Researcher: The target is a nucleotide-diphospho-sugar transferase domain-containing protein from Cellvibrionales, possibly just one domain of it, and the binder is a 69-residue minibinder.

Target sequence: MSDLARLLHLRNLLEQGADAVIWLDADTLIIDRDWSPSMPEHSLLGAECWLQRNKRGKLEVKRQPHNAFMMFAKASPILDFLIHTTQSIIQRIDVDHIAPQVVGPKLLKALHPMADFDLEHKAAAMSTDLLVGLMEEDRDLLMFYRSAQLSPPASFNVCSSLHGIEAGVDLDLISNRVRQYLVDQK

Starting binder: MDRRYVFVYPVNKPDDDDSDSGYIVLIIDGDDISAHFYKNADEVKRNVFDDDDLASSDITIITFPFRLR

Structure prediction before any mutation:
Amino acid sequence: MSDLARLLHLRNLLEQGADAVIWLDADTLIIDRDWSPSMPEHSLLGAECWLQRNKRGKLEVKRQPHNAFMMFAKASPILDFLIHTTQSIIQRIDVDHIAPQVVGPKLLKALHPMADFDLEHKAAAMSTDLLVGLMEEDRDLLMFYRSAQLSPPASFNVCSSLHGIEAGVDLDLISNRVRQYLVDQK
Amino acid sequence: MDRRYVFVYPVNKPDDDDSDSGYIVLIIDGDDISAHFYKNADEVKRNVFDDDDLASSDITIITFPFRLR
């Protein structure tokens, strides 16, 4: 599904009378079935705590919005801006000259410092290093991530396209390990 | 080949305070996009139109009324 098509669909639902709309990518693990996001003033985007090893082999996290979870309240100006900007980019720029992520996650990251949208830290996104750490039960990595997360996740996008070569991943196992290592109190 | 695109948007915030009005400038450079906020047209002129590196880019200016928030 294209980034423009999802935004247009959400706007259409708001125009049909919804007070708010939520987009959740199909490759999202539901960790807390009782979770209900709070109504934002305008918009609420998922927040990644993107765990990776740097070139020196040390663990680090990068924090930025992601579009695997998006919630827009009625009359959200950022939704209209995202639609208009994505249309303008596609119309004026040759697709061979830009990366596909520019009209989606990178646009959101660039806008976040100046746009008035909130982050939902319970709607997380899984990096490759975190996925491998969960599969291998790498306790040092998992403890590092747990110390860096701002909230236990209620949903976790697994970024299936990014991890396509690891297609043998048991998602029920990963969900249980997310609950065990990243959510359960100790 | 090394094309750079610049989009300039005038914006107003919902509170309509003059300190919240200004311009969003998007700079698109292949794999990357950056966004900058400038509080007035003089800053846009200095940072976008008078910048020698950006002035040599393919600049596309899109102006439309937009309200962020």

Where is the site?

Modeller: It is a mostly helical surface between target Pro77 and Asp116, met by the binder's strands and loops. Residues numbered 77 and up are therefore the target's, and lower ones the binder's. Nothing here is measured: every structure and outcome is a computer prediction.

Researcher: What does Ile28Met do?

Modeller: Predicted binding is essentially unchanged. On strand 2, the isoleucine rests against target Ile89, Ile93 and Val102. Methionine keeps only Ile89, but staying hydrophobic may be enough. The starting design remains the baseline.

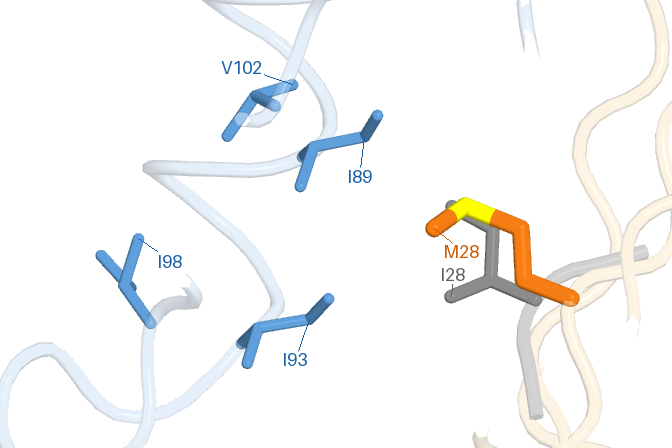
Ile28Met near target Ile89, Ile93 and Val102, with the old side chain gray, the new one orange and target residues blue. Here and below, any dashes link polar atoms that lie close in one sampled model; some don't hold up in repeat predictions, and the text doesn't count them.

Researcher: And Ile33Val, on strand 3?

Modeller: It comes out ahead in the prediction and becomes the baseline. Valine, one carbon smaller, keeps the contacts with target Val102, Lys106 and Leu107. Elsewhere, binder Leu26 reaches Leu107, while Asp58 forms a salt bridge and Thr60 a hydrogen bond with target Arg92. The smaller side chain may let the sheet settle differently.

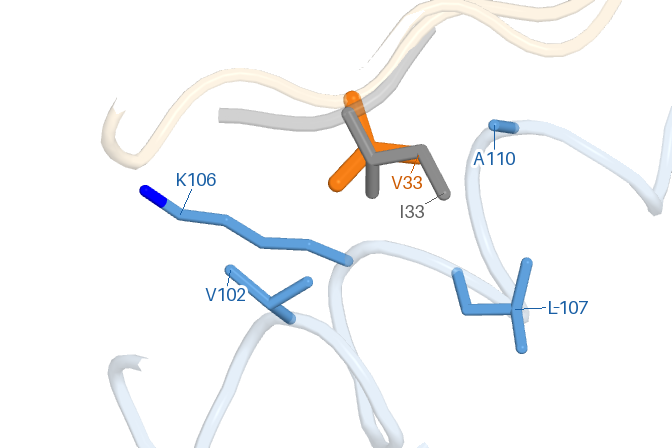
Ile33Val beside target Val102, Lys106, Leu107 and Ala110.

Researcher: What about Arg67Lys?

Modeller: The prediction is level, so the baseline stays. This loop arginine lies against target Pro77, whereas lysine only grazes Pro77 and Phe81. That contact seems to matter little.

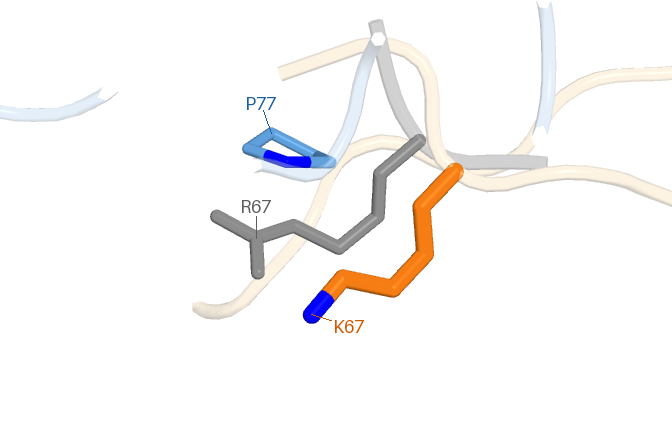
Arg67Lys next to target Pro77.

Researcher: How does Ile28Lys fare?

Modeller: Predicted binding is weaker, and it is dropped. The design has no reliable pose, so its contacts can't be read. Since methionine is tolerated, the likely problem is a charge facing the hydrophobic Ile89, Ile93 and Val102.

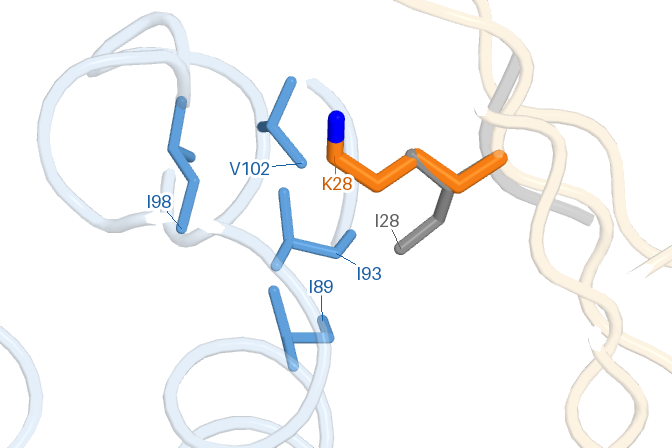
Ile28Lys laid onto the earlier pose, near target Ile89, Ile93 and Val102.

Researcher: Take Met1Tyr + Asp58Gly + Phe66Ala together.

Modeller: That design comes out behind in the prediction and is set aside. Tyr1 gains a contact with target His97, but glycine removes the Arg92 salt bridge. Phe66 lies against Phe81 and His84, and alanine keeps only Phe81. Either loss could matter, as could a flexible glycine in a strand; the effects can't be separated.

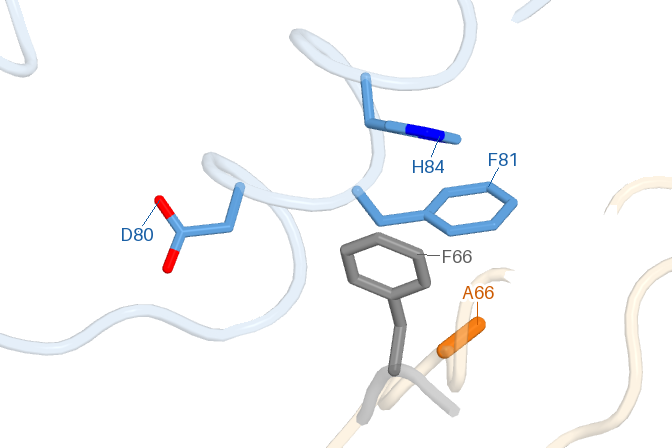
Phe66Ala near target Asp80, Phe81 and His84.

Researcher: And Ser34Val + Ile62Val + Arg69Lys?

Modeller: Predicted binding holds steady, and so does the baseline. Position 34 still only brushes target Ala110, and position 62 still meets His84. Lys69 gives up arginine's hydrogen bond to the Met114 backbone but rests against Met114 and Asp116.

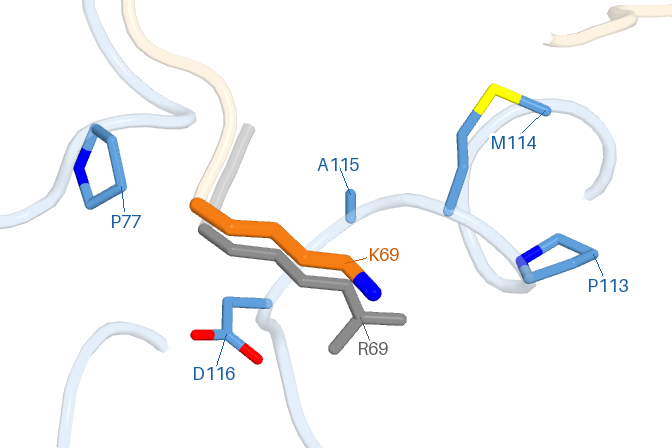
Arg69Lys beside target Met114, Ala115 and Asp116.

Researcher: What happens with Val11Ala?

Modeller: It comes out far ahead in the prediction and is the new baseline. Neither side chain at this loop position makes a lasting target contact. Elsewhere, binder Phe64 gains Asp80, Phe81 and His84, while Phe66 loses His84 and Leu68 loses Phe81 and Ala115. Perhaps less bulk lets the C-terminal loop rearrange, though the contacts don't establish that.

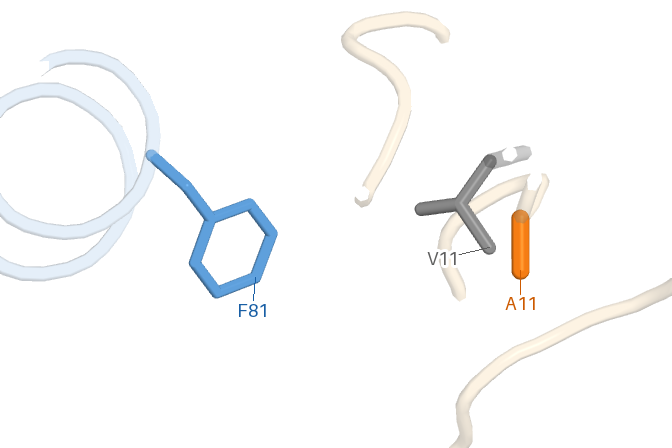
Val11Ala with target Phe81.

Researcher: What about Phe64His?

Modeller: There is no real change in predicted binding, so phenylalanine stays. Histidine meets the same target residues, Asp80, Phe81 and His84. This partly polar patch seems to accept either flat ring.

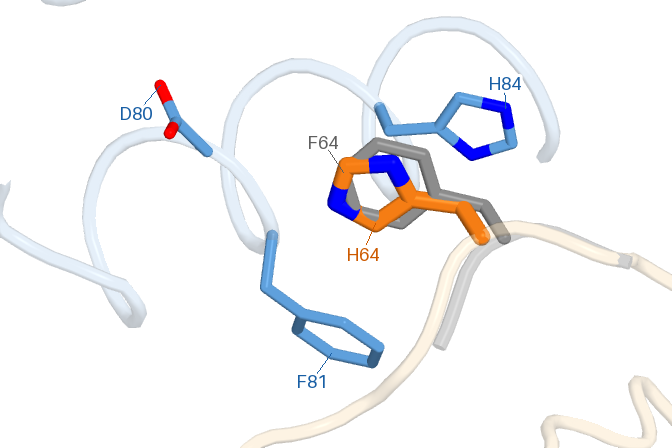
Phe64His against target Asp80, Phe81 and His84.

Researcher: How about Tyr5Phe + Phe37Leu + Phe66Arg?

Modeller: Predicted binding is much weaker, and none is kept. Position 5 still meets target Ile93, and position 37 still skims Met114. Phe66, by now nestled among Phe81, Leu111, Met114 and Ala115, becomes an arginine that leaves them for a salt bridge with Asp80. Binder Arg69 also loses its hydrogen bonds to Met114 and Ala115. Vacating the hydrophobic patch is a plausible cause, though Phe66Arg isn't tested alone.

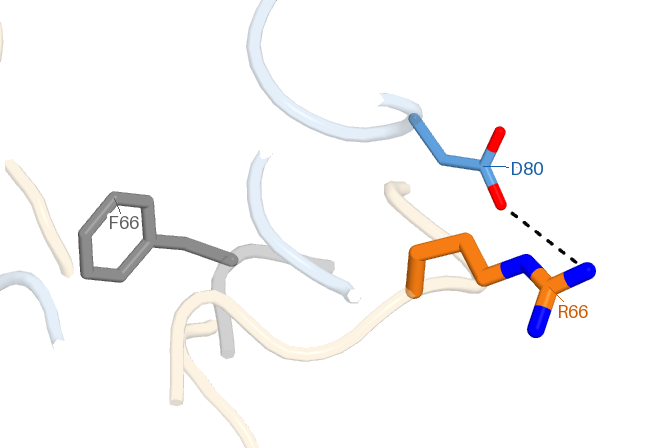
Phe66Arg and target Asp80, with the old binder laid onto the new pose.

Researcher: And Ile59Asp, on strand 4?

Modeller: It falls far behind in the prediction and is discarded. Neither residue holds a contact with the target, yet the pose shifts: binder Phe7 and Thr60 lose Arg92, and Ile28 loses Ile93. Aspartate is a poor strand former, and isoleucine may support the binder's own fold.

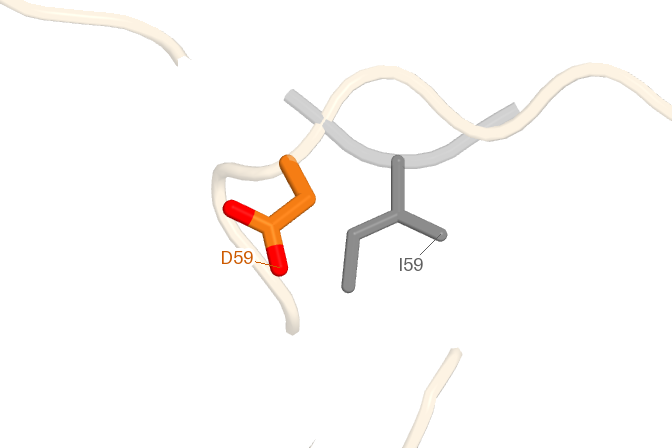
Ile59Asp, with no target residue close enough to draw.

Researcher: What does Leu26Ile + Ile62Lys + Arg69Lys give?

Modeller: Stronger predicted binding, and all three enter the baseline. Leu26 touches only target Leu107, while isoleucine adds Phe81 and Leu111. Ile62 only grazes His84 and Ser88, whereas lysine lies along His84 and hydrogen-bonds to Ser88. Lys69 keeps the backbone hydrogen bond with Met114 but loses arginine's salt bridge to Asp118 and its bonds to Ala115 and Phe117. Fuller packing and the new polar contact may outweigh those losses, but no single mutation can be credited.

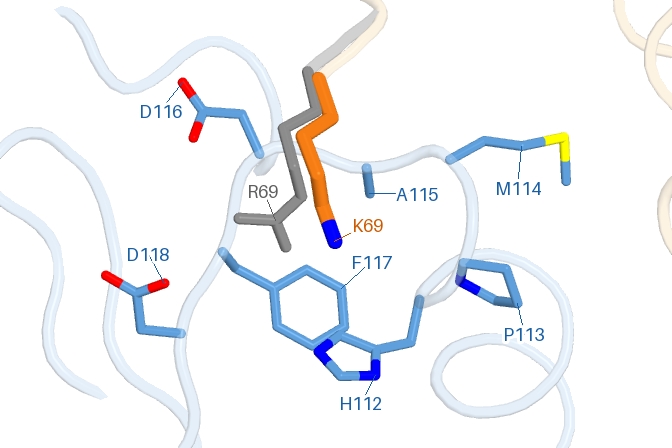
Arg69Lys beside target Met114, Ala115, Phe117 and Asp118.

Researcher: What does Ile59Asp do on this baseline?

Modeller: The design comes out behind in the prediction, so isoleucine stays. Position 59 still makes no steady contact, but its strand-mates suffer: Asp58 loses the Arg92 salt bridge, and Lys62 loses His84 and Ser88. That again suggests an unsettled strand 4.

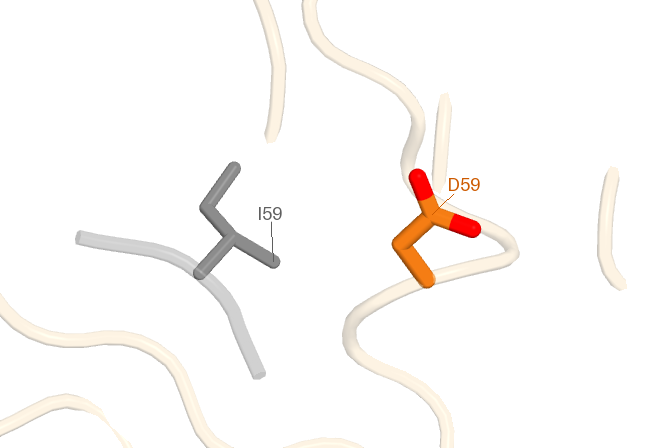
Ile59Asp with the old binder laid onto the new pose and no target residue near enough to draw.

Researcher: And Ile26Phe + Arg67Lys + Leu68Gln?

Modeller: Predicted binding is far weaker, leaving the baseline in place. Phe26 adds target Thr85 to isoleucine's contacts. Lys67 leaves Pro77 and hydrogen-bonds to the backbone of His112, Met114 and Ala115, while position 68 goes from brushing Met114 to brushing Asp116. Binder Tyr9 loses its packing against Thr85, and Lys62 its bond to Ser88. Arg67Lys alone is neutral on an earlier baseline, so crowding at 26 or a displaced tail seems likelier to be responsible.

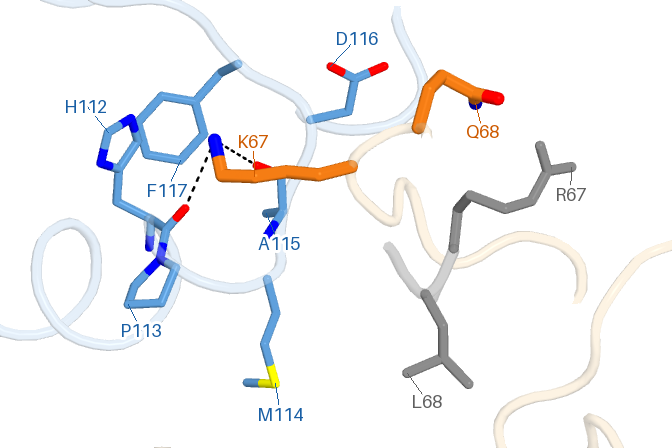
Arg67Lys + Leu68Gln near target His112, Met114, Ala115 and Asp116, with the old binder laid onto the new pose.

Researcher: What about Tyr9Phe, on strand 1?

Modeller: It comes out well behind in the prediction and isn't kept. The ring still meets target Phe81, His84 and Thr85, and adds Ser88, but without the hydroxyl it cannot hydrogen-bond to Thr85. Binder Ile26, Lys62 and Phe64 also lose contacts. The hydroxyl may help position the sheet, although some earlier designs lose that bond with little effect.

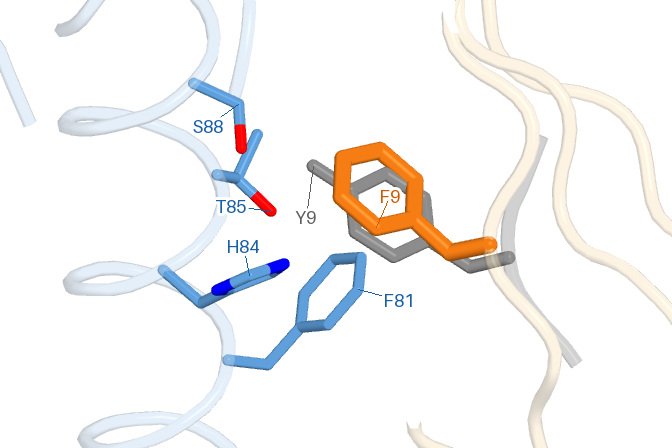
Tyr9Phe among target Phe81, His84, Thr85 and Ser88.

Researcher: And Ser34Thr + His36Gln + Asp52Pro?

Modeller: The prediction hardly moves, and the baseline stands. Before and after, position 34 just brushes target Ala110, position 36 just brushes Met114, and loop position 52 has no lasting contact. They appear peripheral.

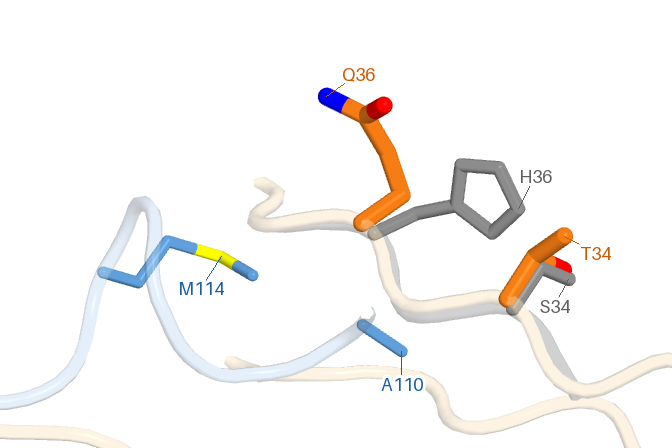
Ser34Thr + His36Gln near target Ala110 and Met114.

Researcher: How does Ile26Met + Ile28Phe + Leu68Trp do?

Modeller: Much weaker predicted binding rules it out. Met26 keeps target Phe81 and gains Thr85 but loses Leu107 and Leu111. Phe28 retains only Ile89, while Trp68 settles more closely against Met114. Strand 2 may fit less well with two reshaped side chains, though Ile28Met loses the same contacts at 28 without penalty, and the three effects aren't separated.

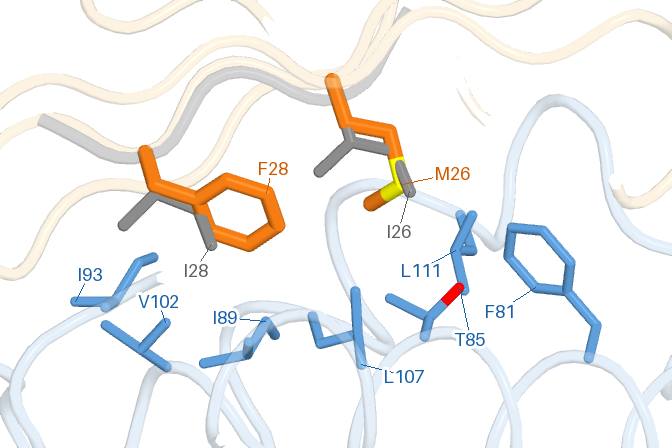
Ile26Met + Ile28Phe near target Phe81, Ile89, Ile93, Val102, Leu107 and Leu111.

Researcher: Which design is best overall?

Modeller: The one carrying Val11Ala + Leu26Ile + Ile33Val + Ile62Lys + Arg69Lys. It comes out far ahead of the start in the prediction, with a confidently modelled interface.

Final binder: MDRRYVFVYPANKPDDDDSDSGYIVIIIDGDDVSAHFYKNADEVKRNVFDDDDLASSDITIKTFPFRLK

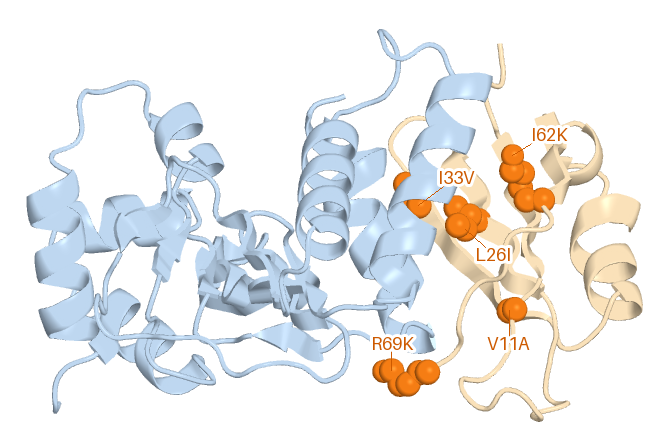
The final complex, with the target pale blue, the binder pale orange and side chains that differ from the start as orange spheres.

Researcher: So what does this target want from a binder?

Modeller: The predictions favor compact hydrophobic side chains in the middle of the sheet: Ile26 against target Phe81, Leu107 and Leu111, Ile28 against Ile89, Ile93 and Val102, and Val33 against Val102, Lys106 and Leu107. Aromatics surround them. Tyr5 and Phe7 cover the stretch from Ser88 to Ile93, Tyr9 offers its hydroxyl to Thr85, a ring at 64 meets Phe81 and His84, and Phe66 covers Leu111 and Met114. At the edges, Asp58 pairs with Arg92, Lys62 with Ser88, and the backbone of residue 69 with Met114.

Away from direct contact, the predictions favor alanine over valine at 11 and isoleucine over aspartate at 59. They argue against lysine at 28 and against removing the Tyr9 hydroxyl. Less certainly, since these mutations come in groups, they argue against replacing Phe66 or putting phenylalanine at 26 or 28.